Target, an addiction module toxin of the RelE/StbE family from the Parcubacteria group: MRYLITEEGLKTFKLLPKSIQKRILNKLDFIFENDNPLNFAKKLNYFEYGEYRMRIGDYRASFDVKKNVAYFLKFGHRKDIYK

Starting binder, an antibody Fv: VH: EVQLVQSGAEVKKPGESLKISCKGSGYKSKNIWSGWVRQMPGKGLEWMGMIDRVDSDTRYSPSFQGQVTISADKSITTAYLQWSSLKASDTAMYYCARSGDEPGTGVYDPWGQGTLVTVSS VL: DIVMTQTPLSSPVTLGQPASISCRSSQSLLDDDGDNLLSWLQQRPGQPPRLLIYKASNRFSGVPDRFSGSGAGTDFTLKISRVEAEDVGVYYCMQGTEEPYTFGGGTKVEIK

Computed backbone of the complex, before any changes:
Amino acid sequence: MRYLITEEGLKTFKLLPKSIQKRILNKLDFIFENDNPLNFAKKLNYFEYGEYRMRIGDYRASFDVKKNVAYFLKFGHRKDIYK
Amino acid sequence: EVQLVQSGAEVKKPGESLKISCKGSGYKSKNIWSGWVRQMPGKGLEWMGMIDRVDSDTRYSPSFQGQVTISADKSITTAYLQWSSLKASDTAMYYCARSGDEPGTGVYDPWGQGTLVTVSS
Amino acid sequence: DIVMTQTPLSSPVTLGQPASISCRSSQSLLDDDGDNLLSWLQQRPGQPPRLLIYKASNRFSGVPDRFSGSGAGTDFTLKISRVEAEDVGVYYCMQGTEEPYTFGGGTKVEIK
Repeated sequence: MRYLITEEGLKTFKLLPKSIQKRILNKLDFIFENDNPLNFAKKLNYFEYGEYRMRIGDYRASFDVKKNVAYFLKFGHRKDIYK
Repeated sequence: EVQLVQSGAEVKKPGESLKISCKGSGYKSKNIWSGWVRQMPGKGLEWMGMIDRVDSDTRYSPSFQGQVTISADKSITTAYLQWSSLKASDTAMYYCARSGDEPGTGVYDPWGQGTLVTVSS
Repeated sequence: DIVMTQTPLSSPVTLGQPASISCRSSQSLLDDDGDNLLSWLQQRPGQPPRLLIYKASNRFSGVPDRFSGSGAGTDFTLKISRVEAEDVGVYYCMQGTEEPYTFGGGTKVEIK
């Protein structure tokens, strides 16, 4: 499974400190090299910003899956992700 | 299923160093956080800290900050707990566990078998 | 730190009878998704802890259905509908919502 950060996802991703951006990308690269990347994620019952959510330290990343590609829609600190 | 195998029991004297290990047999991706839990003889459970074995994000309970070091190996299969100078009050059973639901949520499964550390003069 | 208060400290039970264990937290255990990150652990004599219930009410794989968890926020309960000899041990609640993670003091279940 590949991943992509959408234009919408980039809006919130770029608000994060640059060191956190690098940490998230390194972690996502590790996760999506795995045979089952969705094992790192929680399926949400309903969430405006995606079907799935991952935890990366104190940060959260939400995404949809279509045709075996994860499309990242939103990034944020755990305190801010739902705002 | 993932099995956690801890290093064997240790008998030590005060002032000695010690590093104990917790190795995963098999890998599940959601198990990337490893936690350490102390159980003093006849007592309950105490969370010591945890490490994300992928990026080395390390968290300590304030009660153990500066008292122990939690680390992981480059292969991400093994977590370690170490003391630079043991005290008699460090005599306890030490368990490792991994996150069993979401990474970093404190839902622990599986648990290792425990490592008994005895520190006496 | 979130203080976990567990009652009773000891629960002697006749075989086949129910047992009920209470856990109260000093703060809400709801996480950012609205899940209560409260686990119930069993420690049989001489064994490591074993996960029974996670997120307050979800029975972990391989756990008998006589174990059930309930509650939300700050008040949680573990029930054993019919106690069996193999259920002897100490039961702990654990919160995983806020670091440092903390445990209840334990409840010893024993056959009388």

The site is rich in positive charge. Target Arg23 and Lys27 lie on a helix, Arg53, Arg55 and Arg60 on strands, and Lys42 in a loop, while Phe30, Phe40 and Tyr82 offer aromatic surfaces. Binder residues carry H: for the heavy chain or L: for the light chain and are numbered sequentially along each, and residues without a prefix belong to the target. All structures and binding effects here are computed, not measured. Each step is compared with the parent sequence, the best design up to that point.

Step 1. H:Y27F and H:S29T alter CDR-H1, where H:Tyr27 grazes Phe30 and H:Ser29 grazes Asn34 and Phe40. H:T105S trims a CDR-H3 threonine that rests against Arg55. Is it true that these changes would leave binding unaffected?

Prediction: No, binding would drop. The variant cannot be placed reliably on the target, so its contacts are unknown. Each change is conservative, and none can be singled out as the cause.

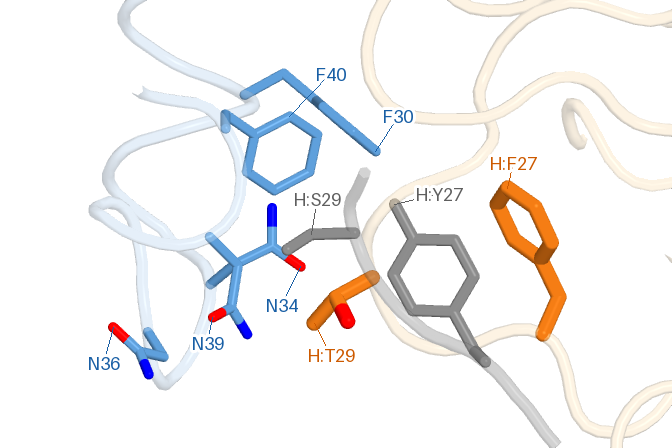
H:S29T and H:Y27F near Phe30, Asn34 and Phe40, with old side chains in gray, new ones in orange and target residues in blue. The close-ups each come from a single predicted structure, whose polar contacts are dashed; the discussion ignores those that don't recur across predictions.

Step 2. L:D32I replaces a CDR-L1 aspartate that forms salt bridges with Arg55 and Arg60 and lies against Tyr82. L:K55Y replaces a CDR-L2 lysine close to the similarly charged Lys42. Tighter or looser binding after these changes?

Prediction: Looser. No dependable binding geometry emerges. Losing the aspartate's salt bridges may cost more than relieving the repulsion between the lysines returns.

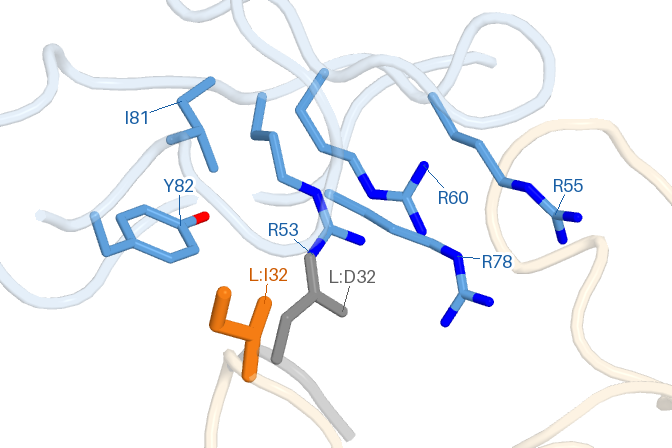
L:D32I with target Arg55, Arg60 and Tyr82.

Step 3. L:D32S, made alone, puts a small, neutral, polar side chain in place of the same aspartate beside Arg55 and Arg60. Is it a gain-of-affinity substitution?

Prediction: No, it reduces the expected affinity. The modelled complex is uncertain, but this isolated change suggests that the charge at this position matters in the parent's arrangement. A hydroxyl can form hydrogen bonds but cannot offset an arginine's charge.

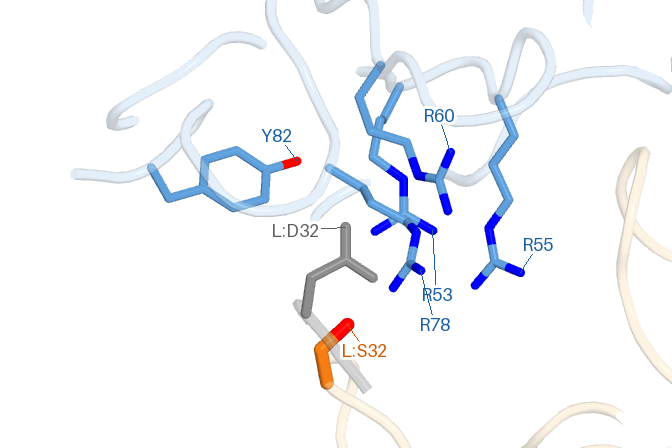
L:D32S among target Arg53, Arg55, Arg60 and Tyr82.

Step 4. H:S99A changes a CDR-H3 serine with no lasting target contact, while L:D32S again removes the partner of Arg55 and Arg60. How would binding shift if the binder took on both?

Prediction: It would likely weaken. There is no trustworthy structure to inspect. The missing aspartate could account for the result, and the alanine does not make up for it.

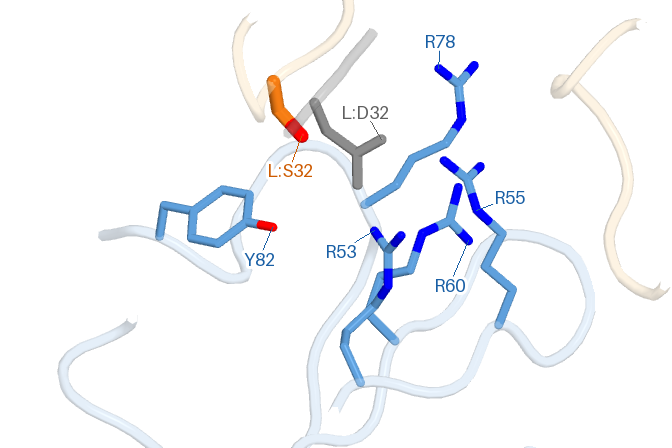
L:D32S, overlaid on the parent's pose, near target Arg55, Arg60 and Tyr82.

Step 5. In CDR-H3, H:Glu102 lies against Lys42 and Arg55 and forms salt bridges with Arg53 and Arg55. Assume H:E102D is introduced. Is binding predicted to drop?

Prediction: Yes, it is predicted to drop, and the binder's placement becomes unclear. Aspartate keeps the charge but is one methylene shorter, so reach probably matters here in this arrangement.

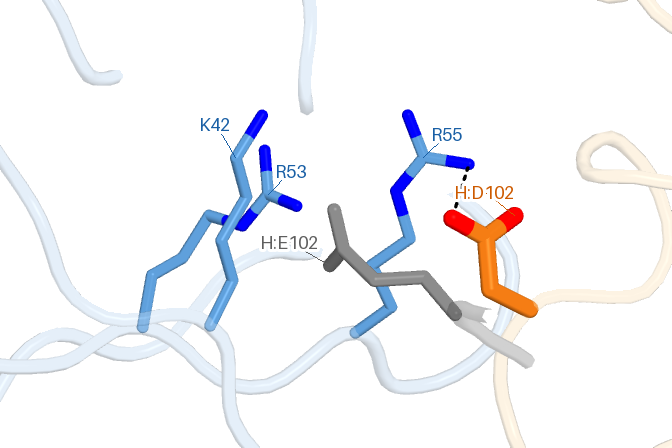
H:E102D beside target Lys42, Arg53 and Arg55.

Step 6. H:K30A shortens a CDR-H1 lysine that only brushes Asn39, and L:D32S takes away the salt bridges to Arg55 and Arg60. Does this variant become less sticky toward the target?

Prediction: Yes, it is computed to be less sticky, with no reliable contacts to examine. Since L:D32S is unfavorable by itself in this parent, the result says little about the alanine.

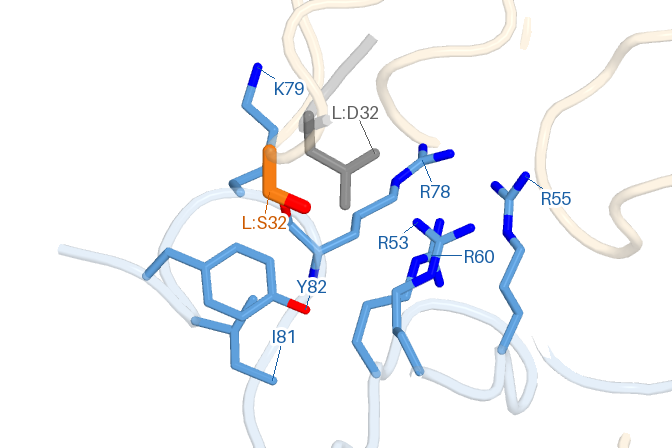
L:D32S with target Arg55, Arg60, Arg78 and Tyr82.

Step 7. H:K30S, made alone, swaps that lysine at the edge of Asn39 for serine. Is it true that this would leave binding unaffected?

Prediction: No, binding would rise, and H:K30S enters the parent sequence. H:Ser30 nestles against Asn39 and Phe40, and elsewhere H:Asp101 gains a salt bridge with Lys27. A small, neutral residue plausibly fits this patch better than a long one that brings positive charge toward an already basic target.

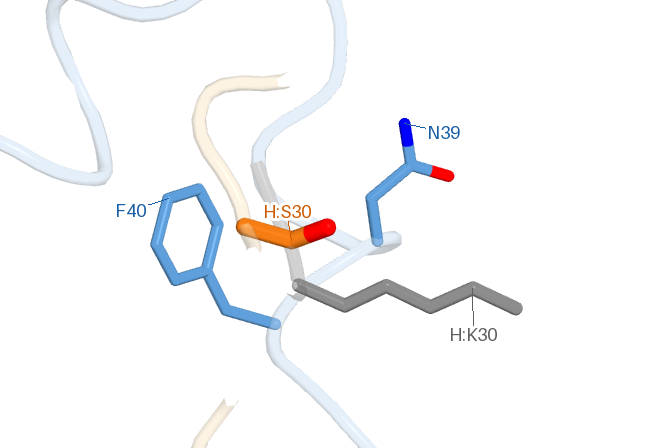
H:K30S next to target Asn39 and Phe40.

Step 8. H:P103Y and H:T105E change CDR-H3 residues that have no persistent target contact in the current parent. L:D33S removes a CDR-L1 aspartate that pairs with Lys42, Arg53 and Arg55 and hydrogen-bonds to Tyr82. Tighter or looser binding after all three?

Prediction: Tighter, and all three are carried forward. H:Glu105 forms salt bridges with Arg53 and Arg60 and leans on Arg55, L:Ser33 hydrogen-bonds to Lys42, and H:Tyr103 finds no steady partner.

The binder also shifts on the target. H:Trp33 now meets Arg55, L:Asp31 pairs with Lys42, and H:Asp101 leaves Lys27 for a hydrogen bond to the Arg55 backbone. H:Ile32 loses Phe30, and H:Glu102 loses Lys42. The new glutamate among the arginines is a plausible source of the gain, but its effect is not separated from the others.

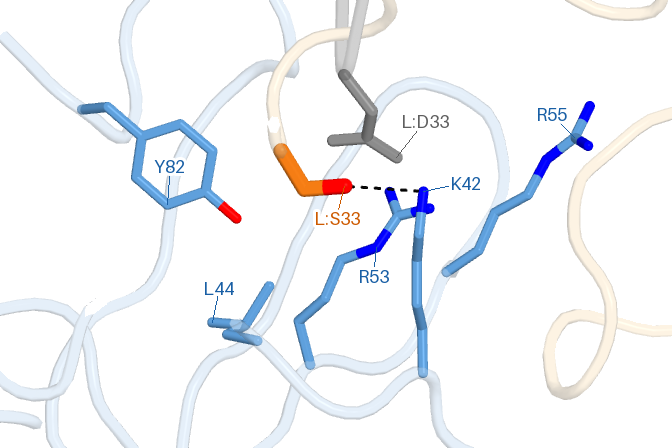
L:D33S with target Lys42, Arg53, Arg55 and Tyr82.

Step 9. H:D57Q neutralizes a CDR-H2 aspartate that lies against Arg23 in a salt bridge. H:E102L replaces a glutamate that now only skims Asn39 and Ala41. Is this a gain-of-affinity pair?

Prediction: No, it sharply reduces the expected affinity, and no convincing complex results. Both changes strip negative charge from a binder facing a basic surface. Losing the Arg23 salt bridge may contribute, though the leucine could also be harmful.

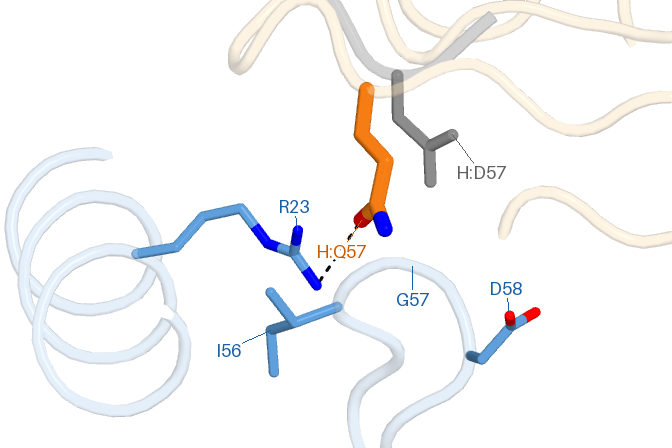
H:D57Q near target Arg23, Gly57 and Asp58.

Step 10. H:R59E reverses the charge of a CDR-H2 arginine that pairs with Asp58 but sits near the positive Arg55. L:D31N neutralizes a CDR-L1 salt-bridge partner of Lys42. How would binding shift with both?

Prediction: It would likely weaken a great deal. The new contacts cannot be established. A glutamate could repel Asp58, and asparagine cannot keep the salt bridge to Lys42, so either change may be responsible.

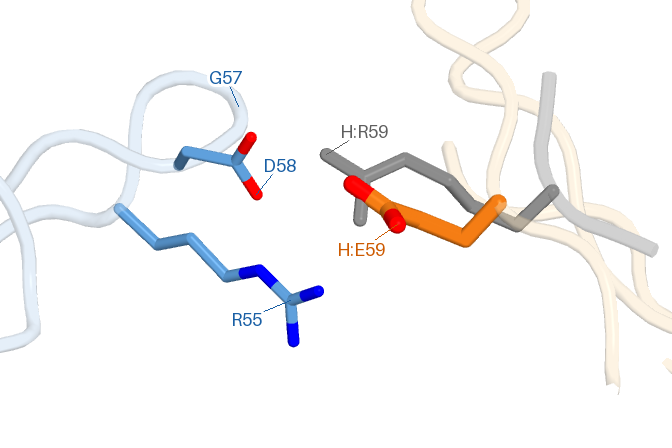
H:R59E beside target Arg55, Gly57 and Asp58.

Step 11. L:Asp32 now pairs with Arg53 and touches Tyr82, while L:Ser33 hydrogen-bonds to Lys42. Assume L:D32S and L:S33D are introduced, moving the acid along by one position. Is binding predicted to drop?

Prediction: No, it is predicted to rise, and both changes join the parent sequence. L:Asp33 forms salt bridges with Lys42 and Arg53, hydrogen-bonds to Tyr82, and fits against Lys42, Leu44 and Tyr82. L:Ser32 keeps the Tyr82 contact and hydrogen-bonds to the Arg78 backbone. L:Asp35 gains a hydrogen bond to Asn45 but stops packing against Lys42, and H:Asp101 loses its bond to the Arg55 backbone.

The earlier steps with L:D32S remove an aspartate engaged with Arg55 and Arg60. In the shifted arrangement H:Glu105 attends to those arginines, which may leave the light-chain acid more useful at L:33.

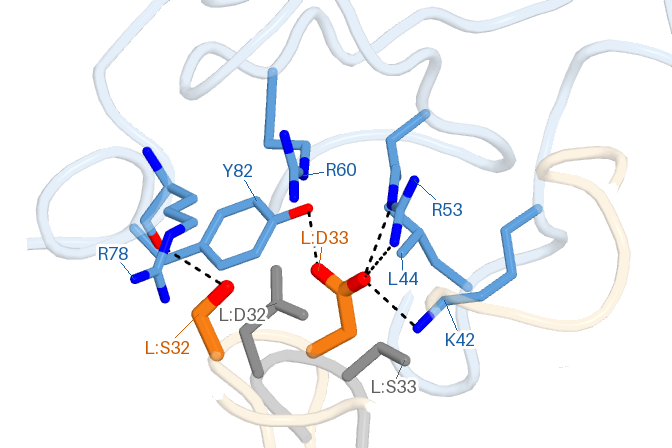
L:S33D and L:D32S with target Lys42, Leu44, Arg53, Arg78 and Tyr82.

Step 12. H:S30N enlarges the serine lying against Asn39 and Phe40. L:S32D restores an acid where serine touches Tyr82 and bonds to the Arg78 backbone. Does the binder become less sticky?

Prediction: Yes, it is modelled as far less sticky. H:Asn30 keeps the serine's neighbors, and L:Asp32 keeps Tyr82 but lacks the backbone bond. H:Ser29 loses a hydrogen bond to Asn34 and L:Asp33 loses Leu44, although H:Ile32 reaches Phe40 and H:Glu105 gains a salt bridge with Arg55. The lost hydrogen bonds may matter, but this mixed picture does not explain so large a drop.

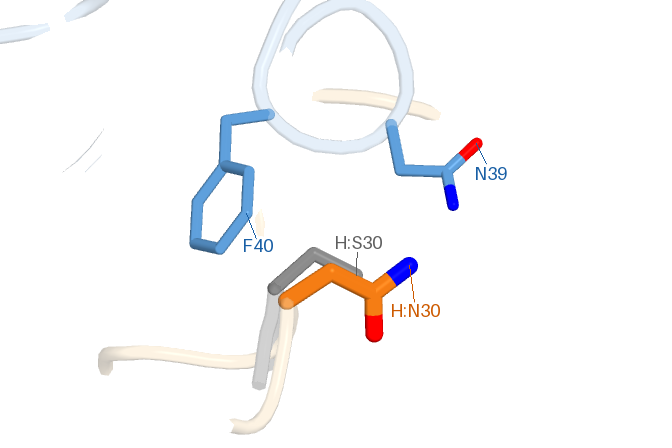
H:S30N against target Asn39 and Phe40.

Step 13. H:S30R puts a long, positive residue in place of the serine at Asn39 and Phe40, and L:S32D again replaces the serine at Arg78 and Tyr82. Is it true that binding would be unaffected?

Prediction: No, it would fall steeply. H:Arg30 contacts Asn39 but not Phe40, and L:Asp32 only grazes Arg78 and Tyr82. H:Ser29 loses its bond to Asn34 and H:Glu105 its salt bridge to Arg53. On the other hand, H:Asp101 pairs with Arg55, and H:Arg59 no longer crowds that arginine. Sharing L:S32D with step 12 casts suspicion on the aspartate, but both steps also give up H:Ser30.

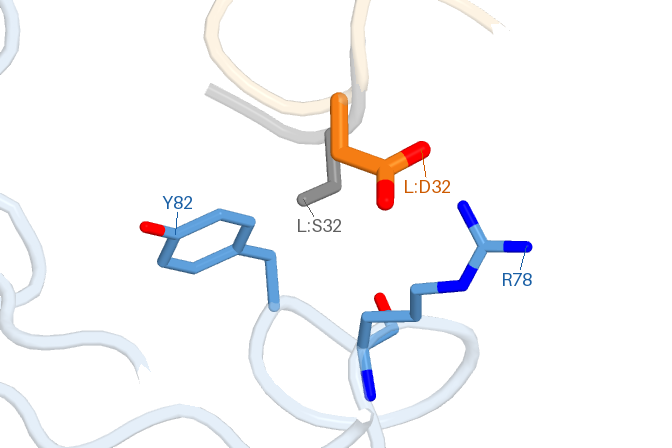
L:S32D near target Arg78 and Tyr82.

Step 14. H:S29T adds a methyl group to the CDR-H1 serine that hydrogen-bonds to Asn34. H:V54E replaces a CDR-H2 valine resting on Phe30. Tighter or looser binding after the pair?

Prediction: Much looser, with no well-defined complex. A carboxylate is probably a poor substitute for valine against a phenyl ring. H:S29T, also present in unfavorable step 1, may share the blame.

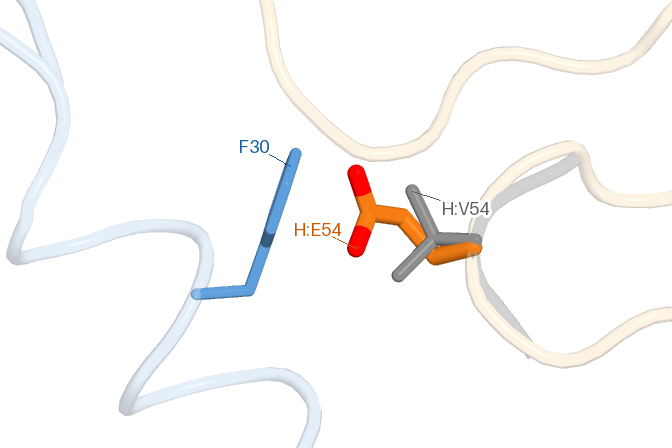
H:V54E, overlaid on the parent's pose, beside target Phe30.

Step 15. L:D33E lengthens the acid that pairs with Lys42 and Arg53 and contacts Leu44 and Tyr82. L:G96S changes a CDR-L3 glycine with no stable target contact. Is this a gain-of-affinity pair?

Prediction: Yes, the computed affinity improves, and both changes are kept. L:Glu33 retains the aspartate's contacts and also packs along Arg53, while L:Ser96 has no consistent partner on the target. H:Asp101 gains salt bridges with Arg53 and Arg55, H:Ile32 meets Phe40, and L:Ser32 loses its bond to the Arg78 backbone. The longer acid may fit better, though an indirect effect of L:Ser96 cannot be excluded.

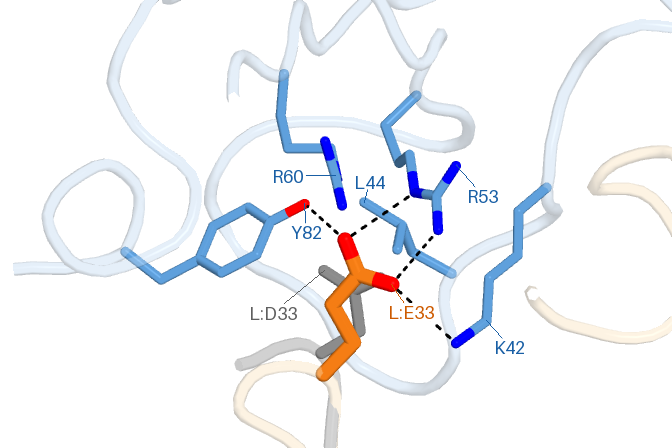
L:D33E among target Lys42, Leu44, Arg53 and Tyr82.

The best design overall comes from step 15 and is predicted to bind far better than the starting one. It carries H:K30S, H:P103Y, H:T105E, L:D32S, L:D33E and L:G96S.

Its sequence: VH: EVQLVQSGAEVKKPGESLKISCKGSGYKSSNIWSGWVRQMPGKGLEWMGMIDRVDSDTRYSPSFQGQVTISADKSITTAYLQWSSLKASDTAMYYCARSGDEYGEGVYDPWGQGTLVTVSS VL: DIVMTQTPLSSPVTLGQPASISCRSSQSLLDSEGDNLLSWLQQRPGQPPRLLIYKASNRFSGVPDRFSGSGAGTDFTLKISRVEAEDVGVYYCMQSTEEPYTFGGGTKVEIK

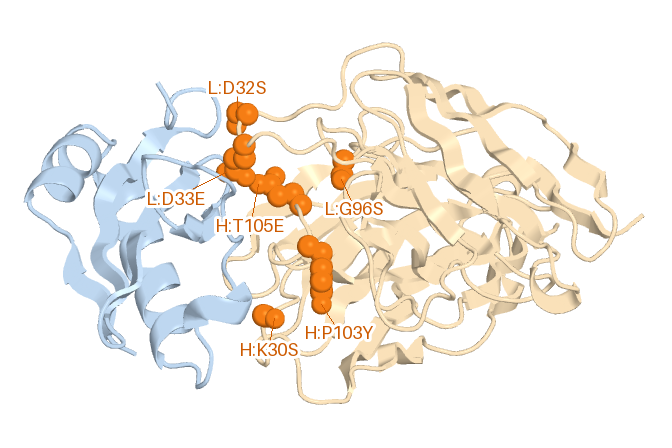
The whole final complex, with the target in pale blue, the binder in pale orange and side chains that differ from the start as orange spheres.

Against this target, the predictions favor well-placed acids. H:Asp52, H:Asp55 and H:Asp57 cover the helix bearing Arg23 and Lys27, and H:Asp101 and H:Glu105 engage the strand arginines. L:Asp31, L:Glu33 and L:Asp35 surround Lys42, with L:Glu33 also reaching Arg53 and Tyr82. The target's Asp58 is met by a positive partner, H:Arg59.

Around these charges, the predictions favor uncharged packing: nonpolar H:Val54 and framework H:Ile76 on Phe30, H:Ile32 on Phe40, H:Trp33 against Arg55, and a small serine at H:30. They argue against neutralizing paired acids, reversing H:Arg59, putting charge against Phe30 or enlarging H:Ser30, although most of that evidence comes from combined changes. Extra negative charge is not automatically useful: aspartate is preferred at L:32 while it reaches Arg55 and Arg60, but once the binder shifts, the favored designs have serine there and the acid at L:33.